The target is a DUF3052 domain-containing protein from Actinomycetes, and the sequence used here may be just one domain of it. The binding site spans helix, strand and loop, and it is strongly acidic, with aspartates and glutamates surrounding a few aromatic and polar side chains.

Target sequence: MNTPAPPSADSGSDGSGTVERLGFAAEQIVQEFGWDEDVDNDFRFAVEDLIGSELEDEDYTGETDAVVFWWRADDGDLTDALINLVGVVEEGGFVVALTPKDRDAGAVDPAEIDEASGTAGLHTAGAFNASPSWRATKLVTPKGRR

The binder is an 83-residue minibinder that faces this site with two helices.

Starting sequence: QLEVLLEMLRRKIARYQEILVEYQSRLAEFAAAAASGSPEGNEEARRLLAEIARDRTKLRKTAIEIRILIEEIREAIRELRSQ

Folding the sequences together gives this model.
Amino acid sequence: MNTPAPPSADSGSDGSGTVERLGFAAEQIVQEFGWDEDVDNDFRFAVEDLIGSELEDEDYTGETDAVVFWWRADDGDLTDALINLVGVVEEGGFVVALTPKDRDAGAVDPAEIDEASGTAGLHTAGAFNASPSWRATKLVTPKGRR
Amino acid sequence: QLEVLLEMLRRKIARYQEILVEYQSRLAEFAAAAASGSPEGNEEARRLLAEIARDRTKLRKTAIEIRILIEEIREAIRELRSQ
């Protein structure tokens, strides 16, 4: 029985390959939450280039295939935010949580992300180096019908 | 690549223009609602203020994106000239 351990390792490139590894793909509708001036716009542009459209803002009410979610430790209650995002993303979709890296202000403990995700009904599917200042954690909705 | 950056810039400028039109429309609706002086008009004016604030945030976000793309295009042109 082969059980591949997914590499969470950075490829060492600038991160353009990271958006493909996170699961972004052409024609997805991706909605963005938590934008502020501290975000990494090169990451955002890479996602937009790959999906072929702009990220939808928080007011978007249509079908959402995936979410880009910027979060700093002082932004409030992570569990509540993730519960809201489960209601936003389509069945089978995913959330990419962007959190500041360990040495930066607003860093979030990976254990805290795991616990909040589990409470919200999401499963951690890997961690990625999104940019010099941001770590990406992929969170997936449960597979199948309810 | 330069063509990708130019297409992105074109889309962001169009997005900015769309948001600006909506923002201006909401400002006009706000003025009318506030001028009514009725409880219904006052409640509508308060709702519109929240939407106007979100419009301003969207405009600022898109303006920042445009500025960054222009600089990235300038860098791409400089790189081509150095070859």

Every structure here is computed rather than measured, as is every gain, loss or tie. Each variant is built on, and compared with, the best design so far, called the parent sequence.

## Variant 1: Glu72Val

Glu72, on the binder's second helix, sits near a like charge, the target's Asp42. The Glu72Val variant is predicted to be a weaker binder than the parent sequence, and is set aside.

Valine makes no steady contact, and the binder's Glu65 loses touch with the target's Phe45. Removing a repulsion might seem helpful, and the contacts do not clearly explain the loss.

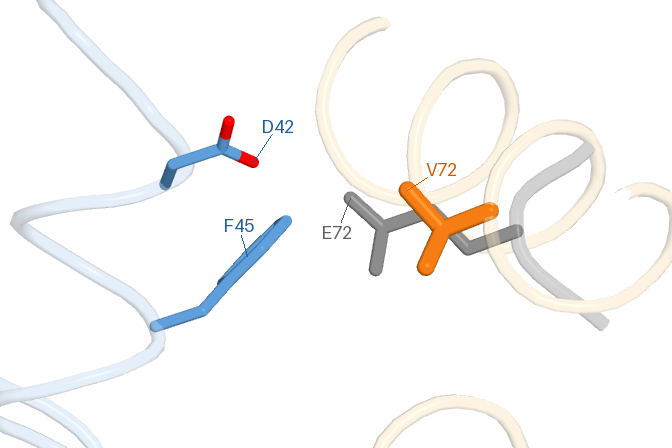
Glu72Val near the target's Asp42 and Phe45, with the old side chain in gray, the new one in orange and target residues in blue. The close-ups each come from a single predicted structure, whose polar contacts are dashed; the description keeps to bonds found in a majority of the models.

## Variant 2: Glu18Arg and Glu65Asp

Glu18, on the first helix, has no steady partner. Glu65, on the second, forms a salt bridge with the target's Arg44 and rests against Phe45, but lies close to the acidic Glu48. Following these edits, predicted binding is enhanced, and both are carried forward.

Asp65 keeps the bridge and the ring contact while staying clear of Glu48, and Arg18 grazes the target's Glu54. Both edits plausibly ease repulsion from an acidic surface, so neither can claim the gain alone.

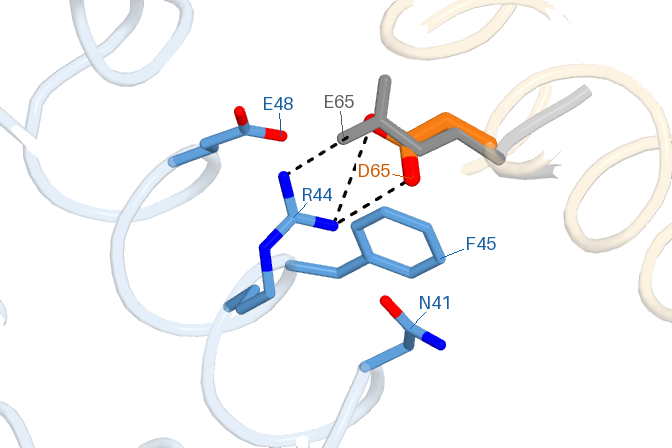
Glu65Asp beside the target's Asn41, Arg44, Phe45 and Glu48.

## Variant 3: Arg54Tyr and Ile64Phe

On the second helix, Arg54 pairs with the target's Asp59, while Ile64 lies against its Trp35 and Glu37. The prediction places this variant level with the parent sequence, which stays unchanged.

Tyr54 gives up the salt bridge but still touches Asp59 and hydrogen bonds to the backbone of the target's Glu58. Phe64 meets the same neighbors as isoleucine. This looks like an even trade, though opposing effects could be cancelling.

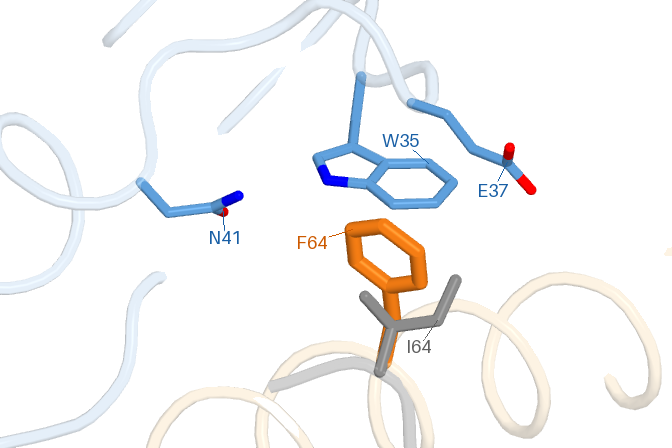
Ile64Phe beside the target's Trp35, Glu37 and Asn41.

## Variant 4: Lys12Asn

Lys12 reaches from the first helix to form a salt bridge with the target's Glu48, touching Glu54 and passing near Arg44. All told, the Lys12Asn variant is expected to bind far more weakly, and it is dropped.

Asparagine only brushes Glu54, and the binder's Lys61 loses its bridge to the target's Asp57 as Lys58 gains one. A short, neutral side chain probably lacks both the reach and the charge for this acidic patch.

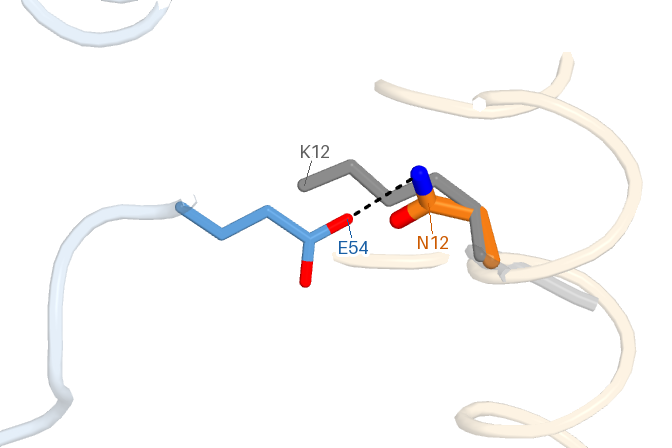
Lys12Asn near the target's Glu54, with the old binder laid onto the new pose.

## Variant 5: Lys61Asn

Lys61, on the second helix, bridges to the target's Glu32 and Asp57 and lies along Trp35, with the like-charged Arg44 nearby. With Lys61Asn, predicted affinity falls sharply, so lysine stays.

The modelled binder no longer settles into a reliable position, leaving no new contacts to read. Lysine's long hydrocarbon stem suits the tryptophan and its charged tip suits the acids, and asparagine likely replaces neither.

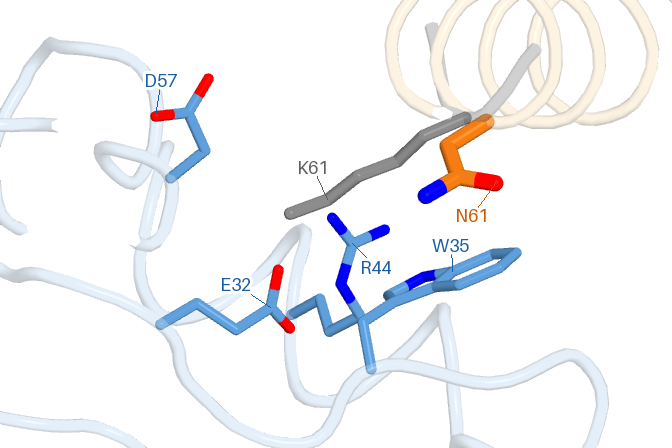
Lys61Asn among the target's Glu32, Trp35, Arg44 and Asp57.

## Variant 6: Thr57Tyr

The binder's Thr57, on the second helix, makes no lasting contact. Against the target, Thr57Tyr is predicted to perform better than the parent sequence, and the edit is kept.

Tyrosine lies against the target's Trp35 and hydrogen bonds to its backbone, while the binder's Arg11 gains a hydrogen bond to the backbone of the target's Gly52. The larger side chain probably spans a gap that threonine cannot, offering both a ring and a polar tip.

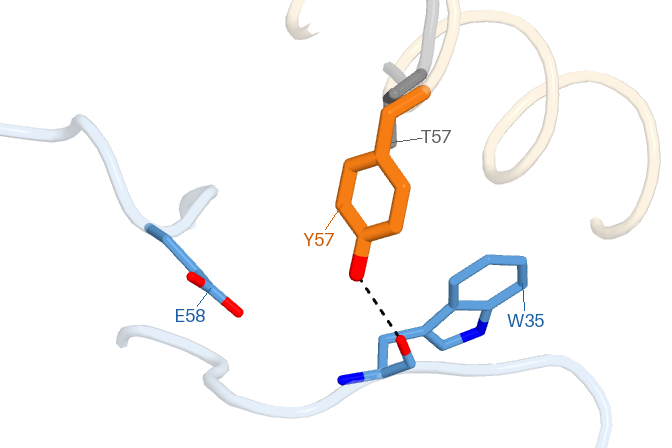
Thr57Tyr beside the target's Trp35 and Glu58.

## Variant 7: Arg18His

The binder's Arg18 only skims the target's Glu54. The Arg18His variant is no different from the parent sequence in predicted binding, so arginine remains.

Histidine finds no steady partner, which suggests that arginine's light contact is worth little. Whether removing the original glutamate helped remains open.

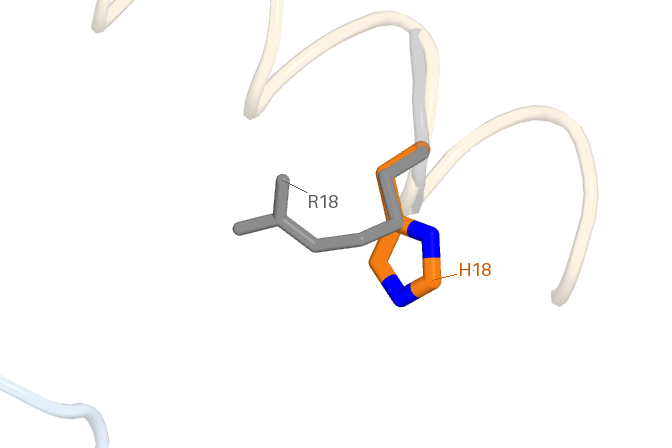
Arg18His, with the old binder laid onto the new pose and no target residue close enough to draw.

## Variant 8: Leu69His

Leu69, on the second helix, sits against the target's Phe45. Following Leu69His, computed binding is greatly reduced, and the edit is discarded.

Histidine still touches Phe45, but the surroundings shift, and the binder's Lys61 loses its bridge to the target's Asp57. A polar ring is probably a poor substitute for leucine against this hydrophobic surface.

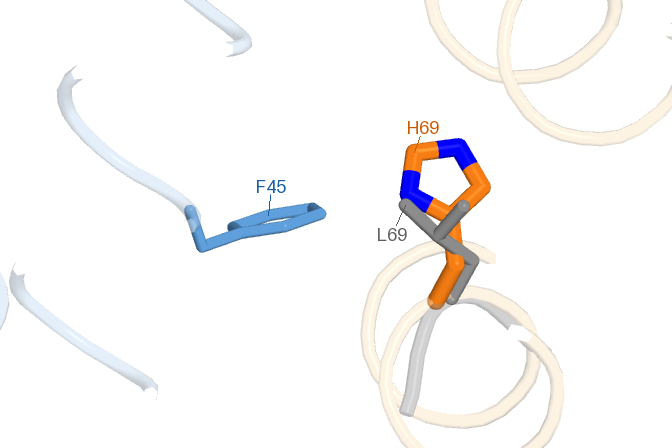
Leu69His against the target's Phe45.

## Variant 9: Lys58Tyr and Lys61Val

The binder's Lys58 touches the target's Asp57 and pairs with Asp59. One turn along, Lys61 engages the target's Glu32, Asp57 and Trp35. The prediction puts this variant far below the parent sequence, and neither edit is retained.

No dependable bound arrangement emerges. Both edits strip positive charge from an acidic region, but losing Lys61 alone was already very costly, so little can be concluded about position 58.

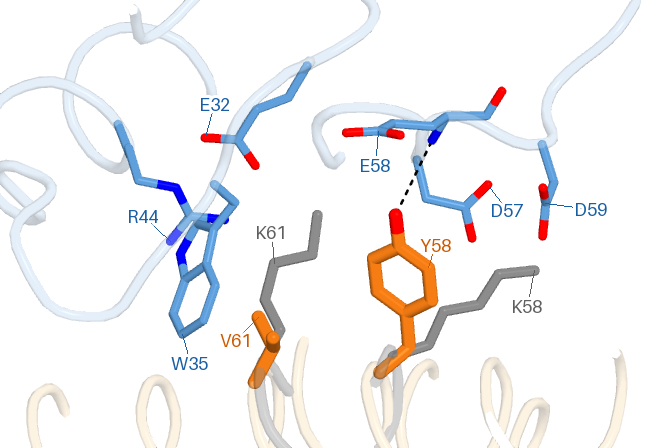
Lys58Tyr and Lys61Val near the target's Glu32, Trp35, Asp57 and Asp59.

## Variant 10: Met8Phe and Glu72Asp

Met8, on the first helix, contacts the target's Phe45, and Glu72 still sits near its Asp42. All told, this variant is predicted to bind more weakly, so the parent sequence stands.

Phe8 meets the target's Asp49 instead of Phe45, and Asp72 has no steady contact. A rigid ring may fit less well than flexible methionine, though the earlier loss on replacing Glu72 means either edit could be responsible.

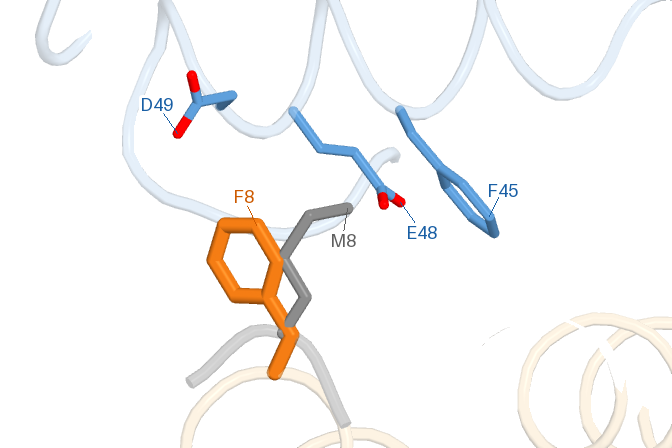
Met8Phe beside the target's Phe45, Glu48 and Asp49.

## Variant 11: Ile64Asn and Ile68Tyr

These isoleucines sit a turn apart on the second helix, Ile64 against the target's Trp35 and Glu37, and Ile68 against its Asn41 and Phe45. With both edits, modelled affinity rises, and the pair joins the parent sequence.

Asn64 stays against Trp35 and hydrogen bonds to Asn41. Tyr68 keeps isoleucine's partners and adds a hydrogen bond to the target's Asp42. Meanwhile, the binder's Met8 reaches the target's Glu48 and Asp49, and Lys12 meets Phe45. Satisfying polar groups while still covering the aromatic rings probably helps, but the individual contributions are unknown.

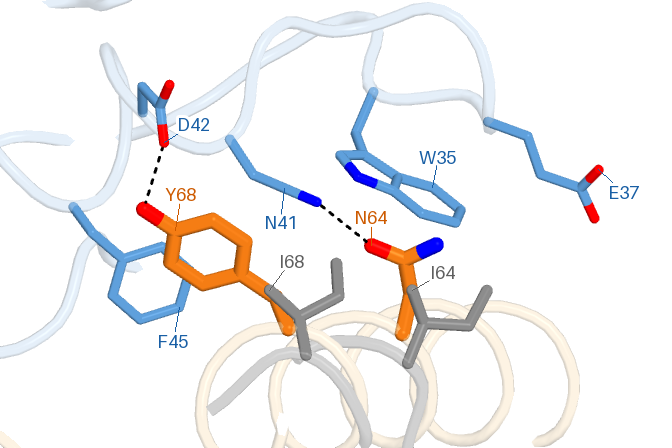
Ile64Asn and Ile68Tyr along the target's Trp35, Glu37, Asn41, Asp42 and Phe45.

## Variant 12: Met8Ser and Tyr68Asp

Met8 now touches the target's Phe45, Glu48 and Asp49, while Tyr68 spans its Asn41, Asp42 and Phe45. This variant is expected to perform far worse than the parent sequence, and goes no further.

Ser8 scarcely reaches Asp49. Asp68 hydrogen bonds to Asn41 and still touches Phe45, but loses Asp42. Shrinking both side chains likely leaves Phe45 poorly covered, and the added negative charge may compound the loss.

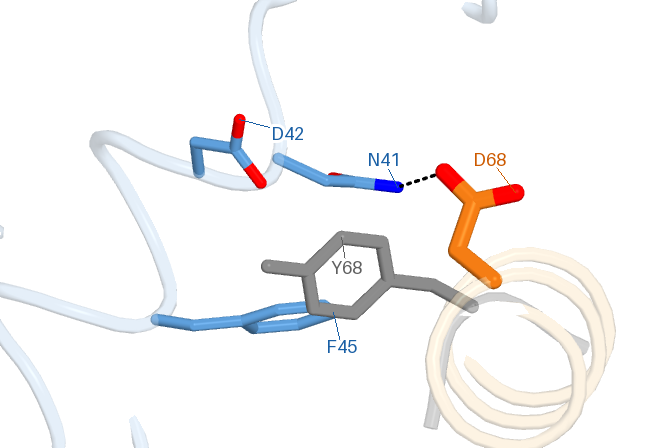
Tyr68Asp beside the target's Asn41, Asp42 and Phe45.

## Variant 13: Lys61Leu and Asp65Ser

The binder's Lys61 links the target's Glu32, Asp57 and Trp35, and Asp65 pairs with the target's Arg44 beside Phe45. This variant is a far weaker binder in the prediction, so both originals stay.

The binder's placement becomes uncertain. Leucine could in principle cover tryptophan, but neither new residue can form a salt bridge. That is a plausible cause, although serine's share cannot be separated out.

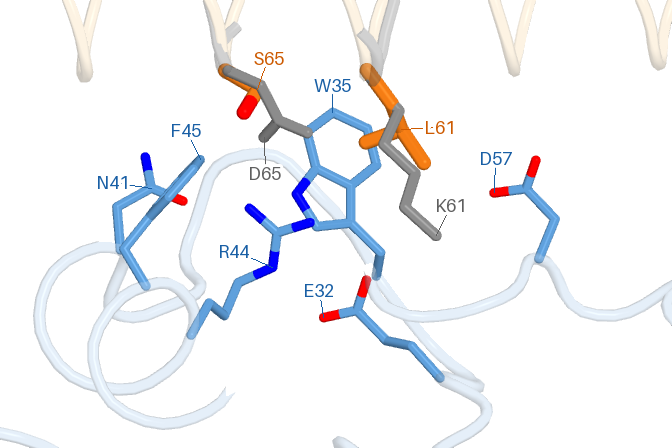
Lys61Leu and Asp65Ser near the target's Glu32, Trp35, Arg44, Phe45 and Asp57, with the variant laid onto the earlier design's pose.

## Variant 14: Lys61Glu and Asn64Thr

The binder's Lys61 and Asn64 both touch the target's Trp35, with lysine also bridging to Glu32 and Asp57, and asparagine bonding to Asn41. Following these edits, predicted binding is sharply reduced, and both are rejected.

Again, the model cannot place the binder with confidence. Glutamate would put negative charge between the target's acids, which could account for the loss whatever threonine does.

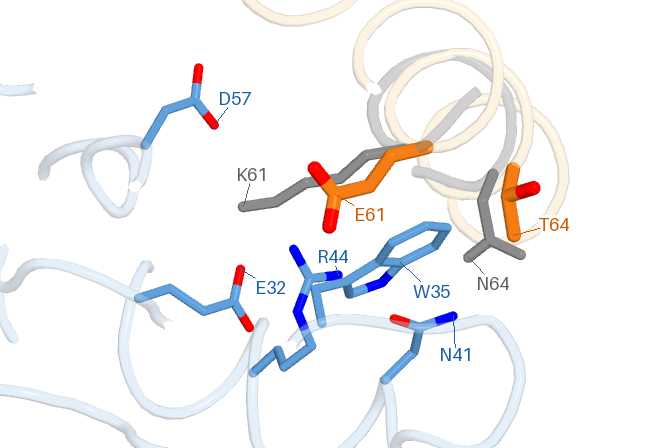
Lys61Glu and Asn64Thr near the target's Glu32, Trp35, Asn41 and Asp57, with the variant laid onto the earlier design's pose.

## Variant 15: Asp65Val

The binder's Asp65 forms a salt bridge with the target's Arg44 and touches Phe45. Computed binding places Asp65Val far below the parent sequence, so aspartate is retained.

Valine keeps the ring contact but loses the bridge, and the binder's Met8 and Lys12 each give up some packing. Even on this acidic target, a negative charge seems valuable where it faces Arg44.

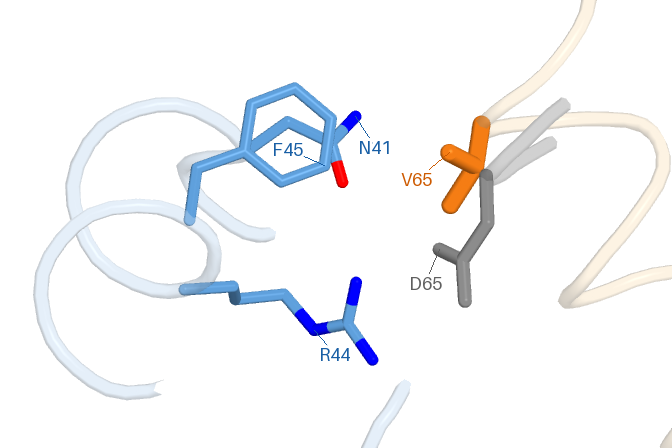
Asp65Val beside the target's Asn41, Arg44 and Phe45.

## Variant 16: Arg11Lys and Arg78Lys

Arg11, on the first helix, brushes the target's loop at Gly52, Ser53 and Glu54. Arg78, on the second, has no steady contact. All told, this variant is predicted to bind no differently, leaving the parent sequence as it is.

Lys11 grazes the same loop and Lys78 stays unengaged. Swaps that preserve charge at such peripheral positions probably disturb little.

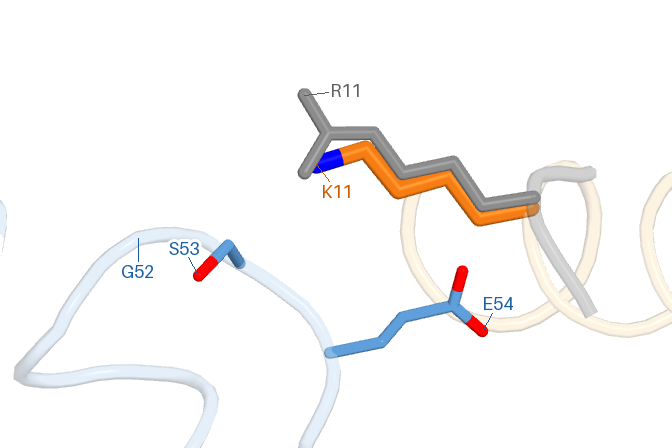
Arg11Lys near the target's Gly52, Ser53 and Glu54.

## Variant 17: Arg54Met

In the current parent sequence, the binder's Arg54 touches the target's Asp59 without a salt bridge. With Arg54Met, predicted affinity stays about where it was, and the edit is not adopted.

Methionine makes only glancing contact with Asp59, while the binder's Tyr57 and Lys61 pick up interactions with the target's Glu58. Together with the earlier tyrosine swap, this suggests that binder position 54 does not need a charge.

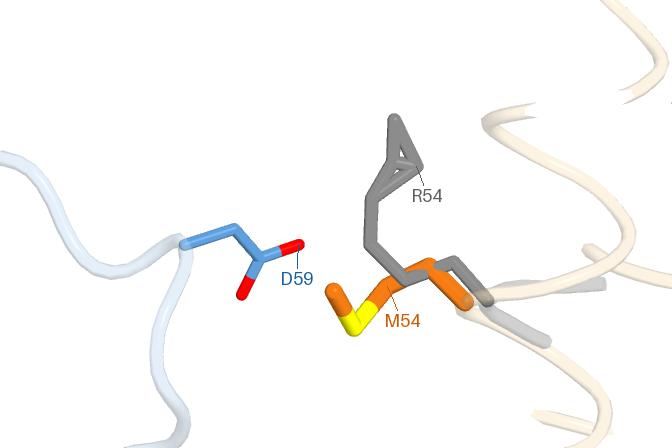
Arg54Met beside the target's Asp59.

## Variant 18: Arg11Tyr and Lys12Arg

The binder's Arg11 skims the target's Gly52, Ser53 and Glu54, while Lys12 bridges to the target's Glu48 and Glu54 and touches Phe45. This variant is predicted to perform worse than the parent sequence, and is set aside.

Arg12 keeps lysine's partners and Tyr11 just reaches Glu54, but the binder's Met8 loses the target's Glu48 and Asp49. Extra bulk or the lost charge at position 11 may be responsible, and the contacts do not settle which.

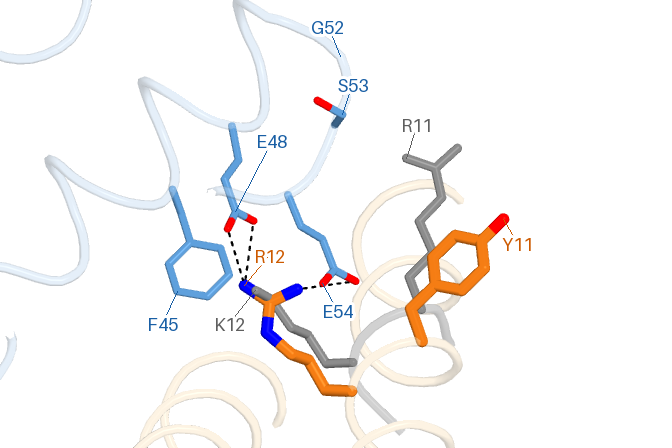
Arg11Tyr and Lys12Arg near the target's Phe45, Glu48, Gly52, Ser53 and Glu54.

## The resulting design

The best design is variant 11, which carries Glu18Arg, Thr57Tyr, Ile64Asn, Glu65Asp and Ile68Tyr. It is predicted to bind far better than the starting sequence, with a confidently modelled interface.

Final sequence: QLEVLLEMLRRKIARYQRILVEYQSRLAEFAAAAASGSPEGNEEARRLLAEIARDRYKLRKTANDIRYLIEEIREAIRELRSQ

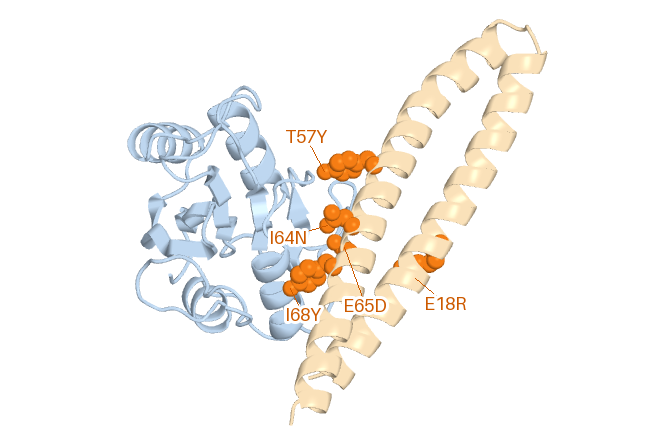
The whole final complex, with the target in pale blue, the binder in pale orange and side chains that differ from the start as orange spheres.

## What this target wants

The predictions favor charges matched to their local partners. On the binder, that means long, positive side chains at position 61, facing the target's Glu32 and Asp57, and at position 12, facing its Glu48 and Glu54. Lysine is the best tested choice at both. Position 65 favors an acid opposite the target's Arg44.

They also favor covering the target's exposed rings. Binder residues Met8, Tyr68 and Leu69 gather around Phe45, while Tyr57 and Asn64 meet Trp35. Both tyrosines and the asparagine add hydrogen bonds as well, although Asn64 and Tyr68 were only introduced together. Binder positions 18, 54 and 78 appear more tolerant.

The predictions argue against replacing Lys61, putting a short neutral residue at 12, removing the charge at 65, placing histidine at 69, or shrinking 8 and 68 together. They also favor leaving Glu72 alone, despite the like charge nearby.